Student: The target is a CRM domain-containing protein from an Oscillospiraceae bacterium: MTSKERAALRGQANTIEPLFQVGKGGLSDTLISQVVDALNKRELIKLKVLLESSPITPREAADEIAKQTDSEVIQVVGGSMIFYKYNPELHQAEKTKSKKNSTKTKGKPKKK

The starting nanobody, numbered sequentially, is: QVQLQESGGGLVQAGGSLRLSCAASGSGNSFFRMGWYRQAPGKQRELVAVIRVIYTNYADSVKGRFTISRDNAKNTVYLQMDSLRPEDTAVYYCNAASYSRDDKEYWGQGTQVTVSS

Predicted complex (target, then binder):
Amino acid sequence: MTSKERAALRGQANTIEPLFQVGKGGLSDTLISQVVDALNKRELIKLKVLLESSPITPREAADEIAKQTDSEVIQVVGGSMIFYKYNPELHQAEKTKSKKNSTKTKGKPKKK
Amino acid sequence: QVQLQESGGGLVQAGGSLRLSCAASGSGNSFFRMGWYRQAPGKQRELVAVIRVIYTNYADSVKGRFTISRDNAKNTVYLQMDSLRPEDTAVYYCNAASYSRDDKEYWGQGTQVTVSS
């Protein structure tokens, strides 16, 4: 990822609300699963560490979440953490207007 | 709730240009995807251009002629349409996907673009 792209991601993230909070329970399997699902759909998300209740620091949480979700940490400021994960399937569907999938489905003769 | 309002449509000669705007109003929502679709009479609605996070994608038929952009501070997405052709004639719809927890998708009412030869 270029520094220009990273700066653009930070700029976009300024306007988004934290999607999930990390608190007393820390980094549960449930939280990680929710983060994976959110990244797969949204690609860029913000999470917040509840500093008064979290057993780990925002930097520690960000590094571990990024590791477990295979995402990039874009920024950690105060309790806010920003993650990015490109999902090629979302962009491929919007990039191609090819009829190959429907032609392939329709053009395959059935030998039955 | 969020409402999307398109503007900038109209009648234009082939080879001309139009700039469509779509402003999102309502609560201070952010969007991870904003885009433009179009529907010509008797045809299915088709994707024209989309901006997802910071990356753009275009239908092959408009690449090099149309440019999508957004202004996050205004929650507004634009479609600059250059070198317009009669086959670009359609109702153009704005679409946006919100960061809200319910994964809400919103559609505008549409704006007519008519390109005369």

Tutor: All structures and outcomes here are computed predictions, plausible but unverified by measurement.

Student: The first step is Phe32Glu + Arg101Tyr in the binder. Phe32 rests against target Lys41 and Arg42, while Arg101 grazes Leu19 and Arg42. Is the predicted effect on affinity positive, negative or null?

Tutor: Essentially null, so the starting design remains the parent sequence. The binder shifts, Glu32 forms a salt bridge with target Arg42, and Tyr101 meets Lys41. Lost hydrogen bonds elsewhere may offset these gains.

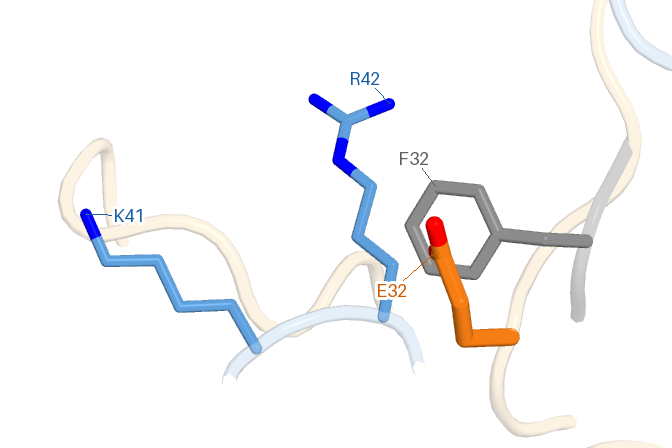
Phe32Glu beside Lys41 and Arg42, with the old side chain gray, the new one orange and target residues blue. Each close-up shows one of several predicted models, with close polar atoms joined by dashes; only those that persist from model to model count as bonds in the text.

Student: Next is Phe32Trp + Asp103Glu. Asp103 forms salt bridges with target Lys41 and Arg42. Is this variant predicted to bind less well than the parent sequence?

Tutor: Yes, less well, and no reliable pose emerges. Both swaps keep their chemistry but add size, which might crowd this patch.

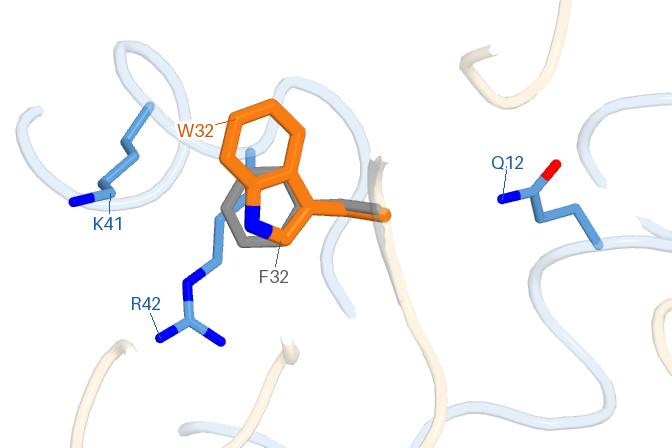
Phe32Trp, overlaid on the earlier pose, near target Gln12, Lys41 and Arg42.

Student: Take Ala97Glu + Arg101Ile in CDR3, where Ala97 has no stable target contact and Arg101 only a glancing one. Is the predicted binding stronger or weaker?

Tutor: Much stronger, and this becomes the parent sequence. Neither position gains contacts, so those don't explain it. Perhaps a less positive loop suits the basic patch around target Arg42.

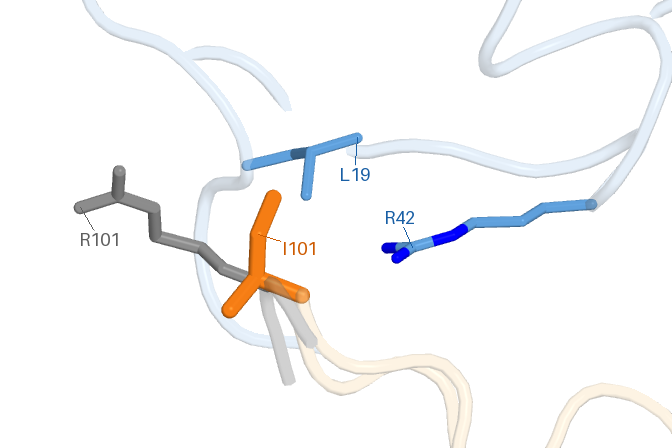
Arg101Ile near target Leu19 and Arg42.

Student: Binder Arg52 lies against target Leu90 and His91 and pairs with Glu94. Tyr99 touches Gln12, Ile16 and Arg42, Tyr58's backbone bonds to Ser98, and Asn29 has no lasting partner. With Asn29Val + Arg52Asp + Tyr58Phe + Tyr99Leu, do we lose predicted affinity?

Tutor: Yes, it falls sharply, leaving no trustworthy pose. Placing an acid opposite target Glu94 is one suspect among these swaps.

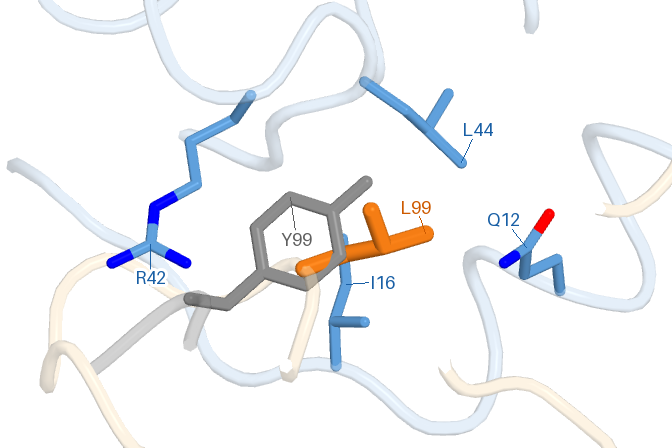
Tyr99Leu with target Gln12, Ile16, Arg42 and Leu44.

Student: Is Ser30Ala + Ile54Thr + Asn57Pro + Tyr99Asp expected to increase affinity? Besides Tyr99's contacts, Ile54 sits on target Glu5, Ala8 and Leu9, Asn57 meets Glu94, and Ser30 brushes Thr15 and Ile16.

Tutor: No, a decrease is expected. In a shifted pose, Thr54 moves to target Glu43 and Leu44, and Asp99 leaves Ile16 and pairs with Arg42. The new polar contacts probably can't replace hydrophobic packing.

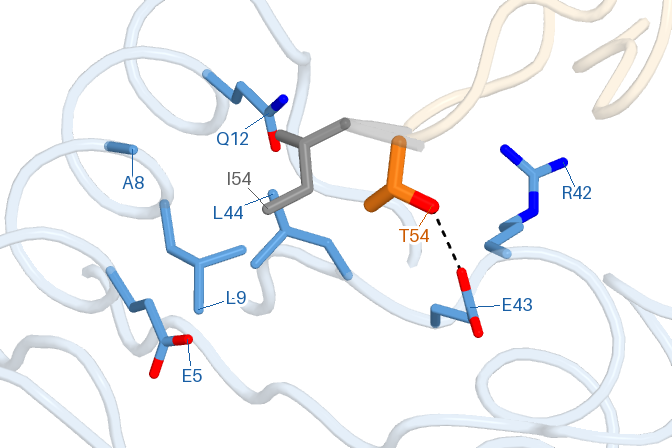
Ile54Thr with target Glu5, Ala8, Leu9, Gln12 and residues 42–44.

Student: Phe32Gln + Ile54Tyr + Tyr55Lys + Tyr99Asn also alters Tyr55, which hydrogen-bonds to target Glu5 and leans on Tyr86 and His91. Which way does predicted affinity move?

Tutor: Far downward. Tyr54 reaches target Tyr84, but Gln32 only skims Lys41 and Arg42, Lys55 lacks the Glu5 bond, and Asn99 keeps only Ile16. Losing several aromatic rings together may be the cost.

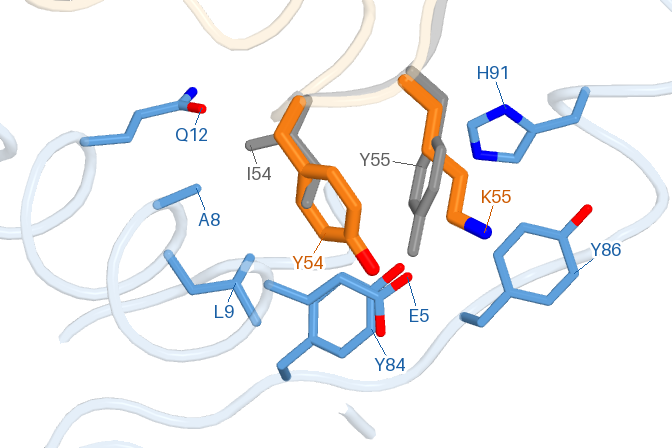
Ile54Tyr + Tyr55Lys near target Glu5, Leu9, Tyr84, Tyr86 and His91.

Student: Arg52Gly + Ile101Leu changes the partner of target Glu94 and a residue grazing Leu19. Does it bind less well in the model?

Tutor: Yes, far less well. The binder moves, Leu101 settles on target Leu19 and Phe20, and the salt bridge from position 52 disappears. Arg52 may be an anchor.

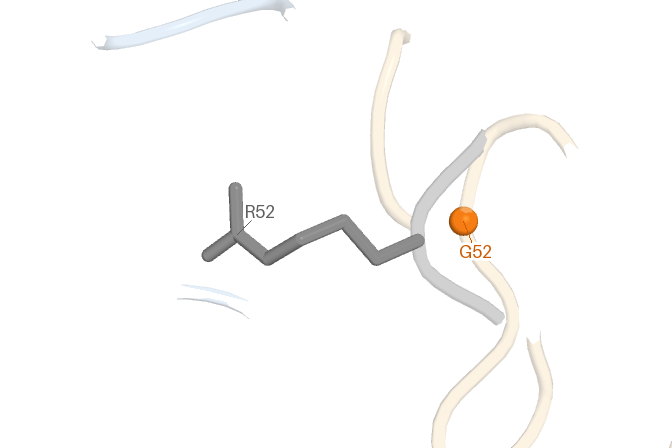
Arg52Gly, with the earlier binder overlaid on the new pose and no target residue near enough to show.

Student: Arg52Thr + Asp103Gly replaces residues paired with target Glu94 and Arg42, respectively. Should we expect a stronger binder or a weaker one?

Tutor: A much weaker one is predicted. The pose changes, Thr52 keeps only target His91, and Gly103 makes little contact. Binder Arg33 also loses its bridge to Glu94, suggesting wider disruption.

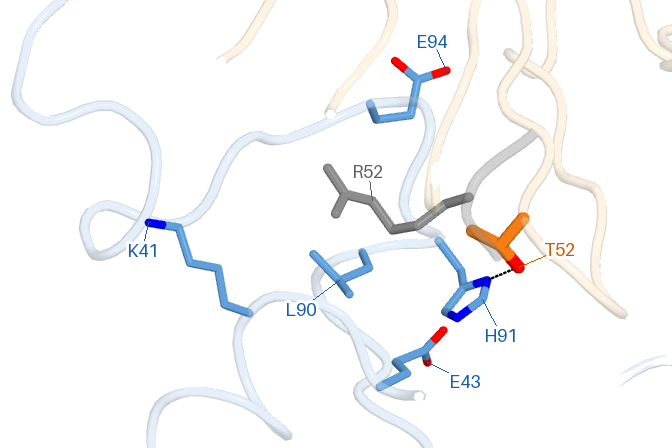
Arg52Thr with target Lys41, Glu43, Leu90, His91 and Glu94.

Student: Asn29Ser + Tyr55His + Tyr99Phe + Asp103Gly involves side chains bonded to target Glu5, Gln12 and Arg42. Does it cost predicted affinity?

Tutor: No, we gain it, and this is the new parent sequence. Those bonds go, but His55 stays on target Tyr86 and His91, while Phe99 covers Ile16 and Leu44 and keeps the backbone bond to Arg42. Hydrophobic packing may help, though no swap is tested alone. Asp103 looks dispensable, which points to Arg52Thr as the previous step's problem.

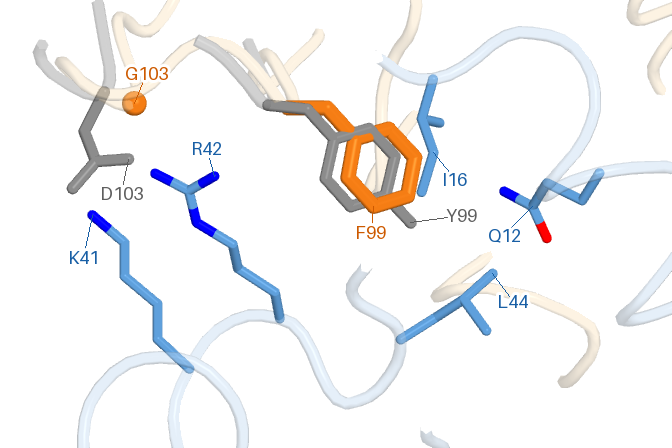
Tyr99Phe + Asp103Gly with target Gln12, Ile16, Lys41, Arg42 and Leu44.

Student: In CDR2, Val53 touches target Leu44 and Asn57 touches Glu94. Is Val53Phe + Asn57Ser expected to raise affinity?

Tutor: No, a large drop is expected, with no dependable pose. The ring may be too big for valine's place, though Ser57 could contribute.

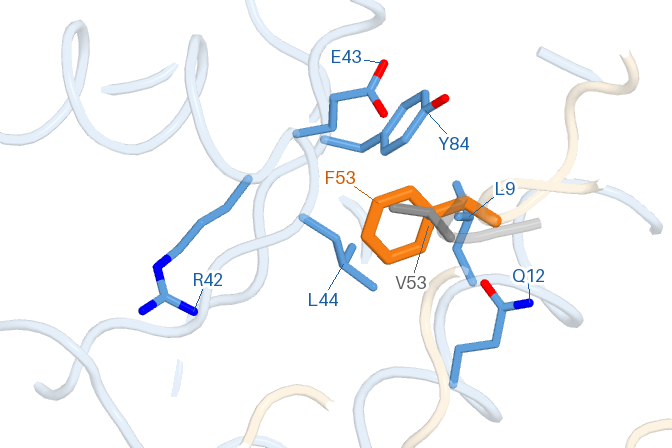
Val53Phe near target Leu9, Gln12, Leu44 and Tyr84.

Student: Ser30Gly + Phe31Met + Phe32Trp + Arg52His changes Arg52 and the CDR1 stretch along target Thr15, Gln12, Lys41 and Arg42. Is the predicted effect positive, negative or null?

Tutor: Strongly negative. The binder repositions, His52 hydrogen-bonds to target Glu94, and Trp32 swings from Lys41 toward Leu90. Phe99 loses its backbone bond to Arg42. Histidine probably lacks arginine's reach and steady charge.

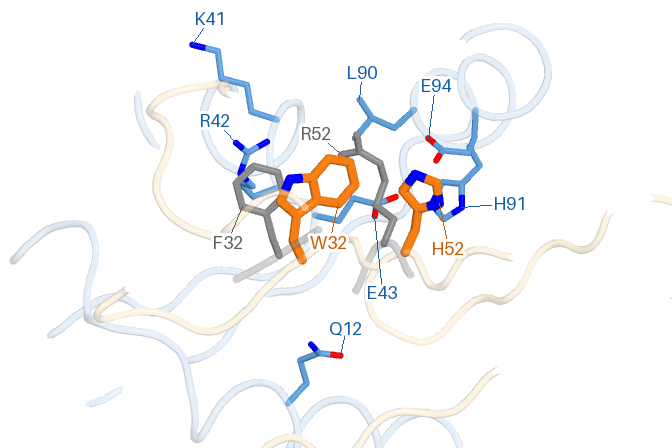
Arg52His + Phe32Trp near target Lys41, Arg42, Leu90, His91 and Glu94.

Student: The backbones of Phe99 and Ser100 bond to target Arg42, and Phe31's to Gln12, while Gly103 hardly makes contact. Is Phe31Tyr + Phe99Ile + Ser100Pro + Gly103Asn predicted to bind less well?

Tutor: Yes, by a wide margin. Those backbone bonds vanish, and Ile99 no longer covers target Ile16 and Leu44. Proline lacks an amide hydrogen and restricts the backbone, so it may distort the loop.

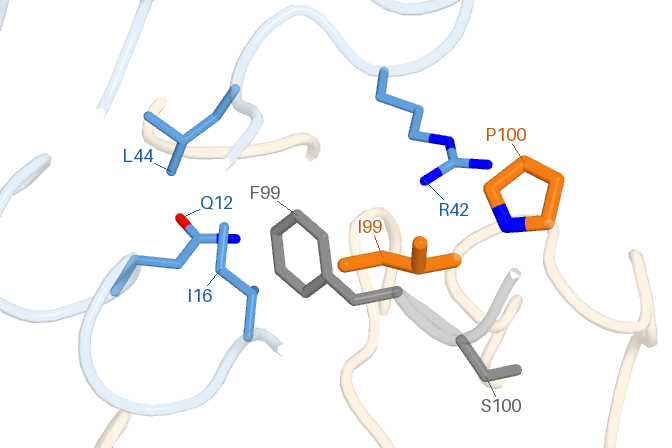
Phe99Ile + Ser100Pro with target Gln12, Ile16, Arg42 and Leu44.

Student: Val53Tyr + Ser98Glu changes the valine on target Leu44 and a serine brushing Arg42. Is the modelled binding stronger or weaker?

Tutor: Much weaker. Tyr53 touches more of the target, including Leu9 and Tyr84, while Glu98 finds no partner. Binder Phe32 loses target Lys41, and Phe99 loses its Arg42 bond. As with Phe53, a bulky ring may displace its neighbours.

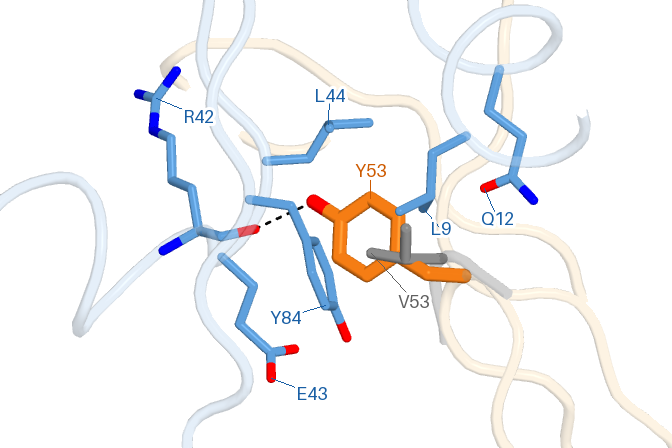
Val53Tyr with target Leu9, Gln12, Arg42, Glu43, Leu44 and Tyr84.

Student: Ser30 grazes target Thr15 and Ile16, and Ile54 lies on Glu5, Ala8 and Leu9. With Ser30Lys + Ile54Arg, do we lose predicted affinity?

Tutor: No, it is roughly kept, and the parent sequence stands. Lys30 meets target Ile16, while Arg54 pairs with Glu5 and reaches Leu9 and Tyr84. Its long carbon chain may stand in for isoleucine.

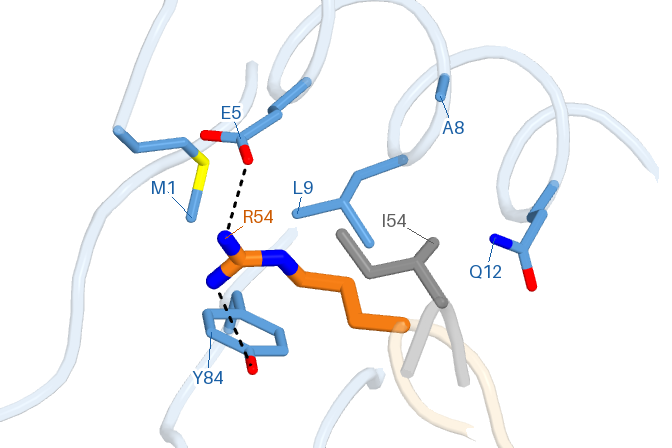
Ile54Arg near target Glu5, Ala8, Leu9 and Tyr84.

Student: Gly28Ser + Ile54Leu changes that isoleucine and a glycine with no steady partner. Is affinity expected to increase?

Tutor: Yes, an increase is expected, and both swaps join the parent sequence. The pose shifts, Leu54 trades target Ala8 for Tyr84, and binder Val53 gains Leu9 and Gln12. Ser28 stays uninvolved, so a snugger CDR2 is a plausible reason.

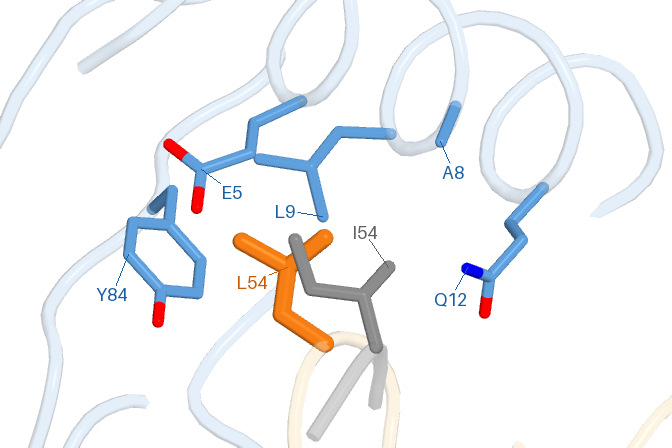
Ile54Leu with target Glu5, Ala8, Leu9, Gln12 and Tyr84.

Student: Arg52 links target Lys41's backbone, Leu90 and Glu94, while Gly103 skims Lys41 and Arg42. What is the predicted effect of Arg52Val + Gly103Arg?

Tutor: Negative. In an altered pose, Val52 touches target His91 and Glu94 without a salt bridge, and Arg103 lies near the like-charged Arg42. Either could hurt.

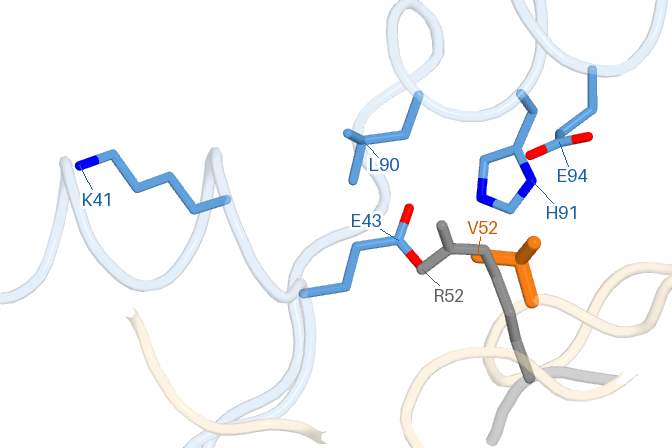
Arg52Val with target Lys41, Glu43, Leu90, His91 and Glu94.

Student: Which design comes out best?

Tutor: The one carrying Gly28Ser + Asn29Ser + Ile54Leu + Tyr55His + Ala97Glu + Tyr99Phe + Arg101Ile + Asp103Gly, predicted to bind far better than the start: QVQLQESGGGLVQAGGSLRLSCAASGSSSSFFRMGWYRQAPGKQRELVAVIRVLHTNYADSVKGRFTISRDNAKNTVYLQMDSLRPEDTAVYYCNAESFSIDGKEYWGQGTQVTVSS

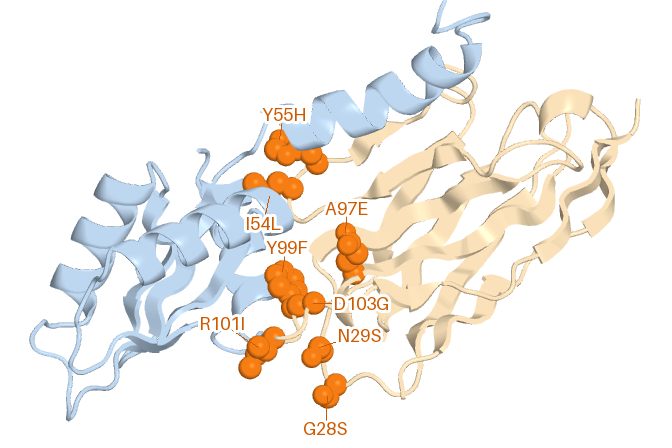
The final complex, with the target pale blue, the binder pale orange and changed side chains as orange spheres.

Student: What does this target want from a binder?

Tutor: The predictions favor binder Arg52 and Arg33 paired with target Glu94. Every variant replacing Arg52 fares worse, although each includes other swaps.

They also favor compact Val53 against target Leu44, and a side chain with a substantial nonpolar part at 54, such as leucine, against Leu9 and Tyr84. Rings suit binder positions 32, 55 and 99: Phe32 on target Lys41 and Arg42, His55 on Tyr86 and His91, and Phe99 on Ile16 and Leu44. The backbone at binder 99 and 100 should stay bonded to target Arg42, with Glu97 and Ile101 kept together.

They disfavor variants with a ring at binder 53, tryptophan at 32, proline at 100 or arginine at 103. Extra contacts or salt bridges seem to help little when they unsettle the existing fit.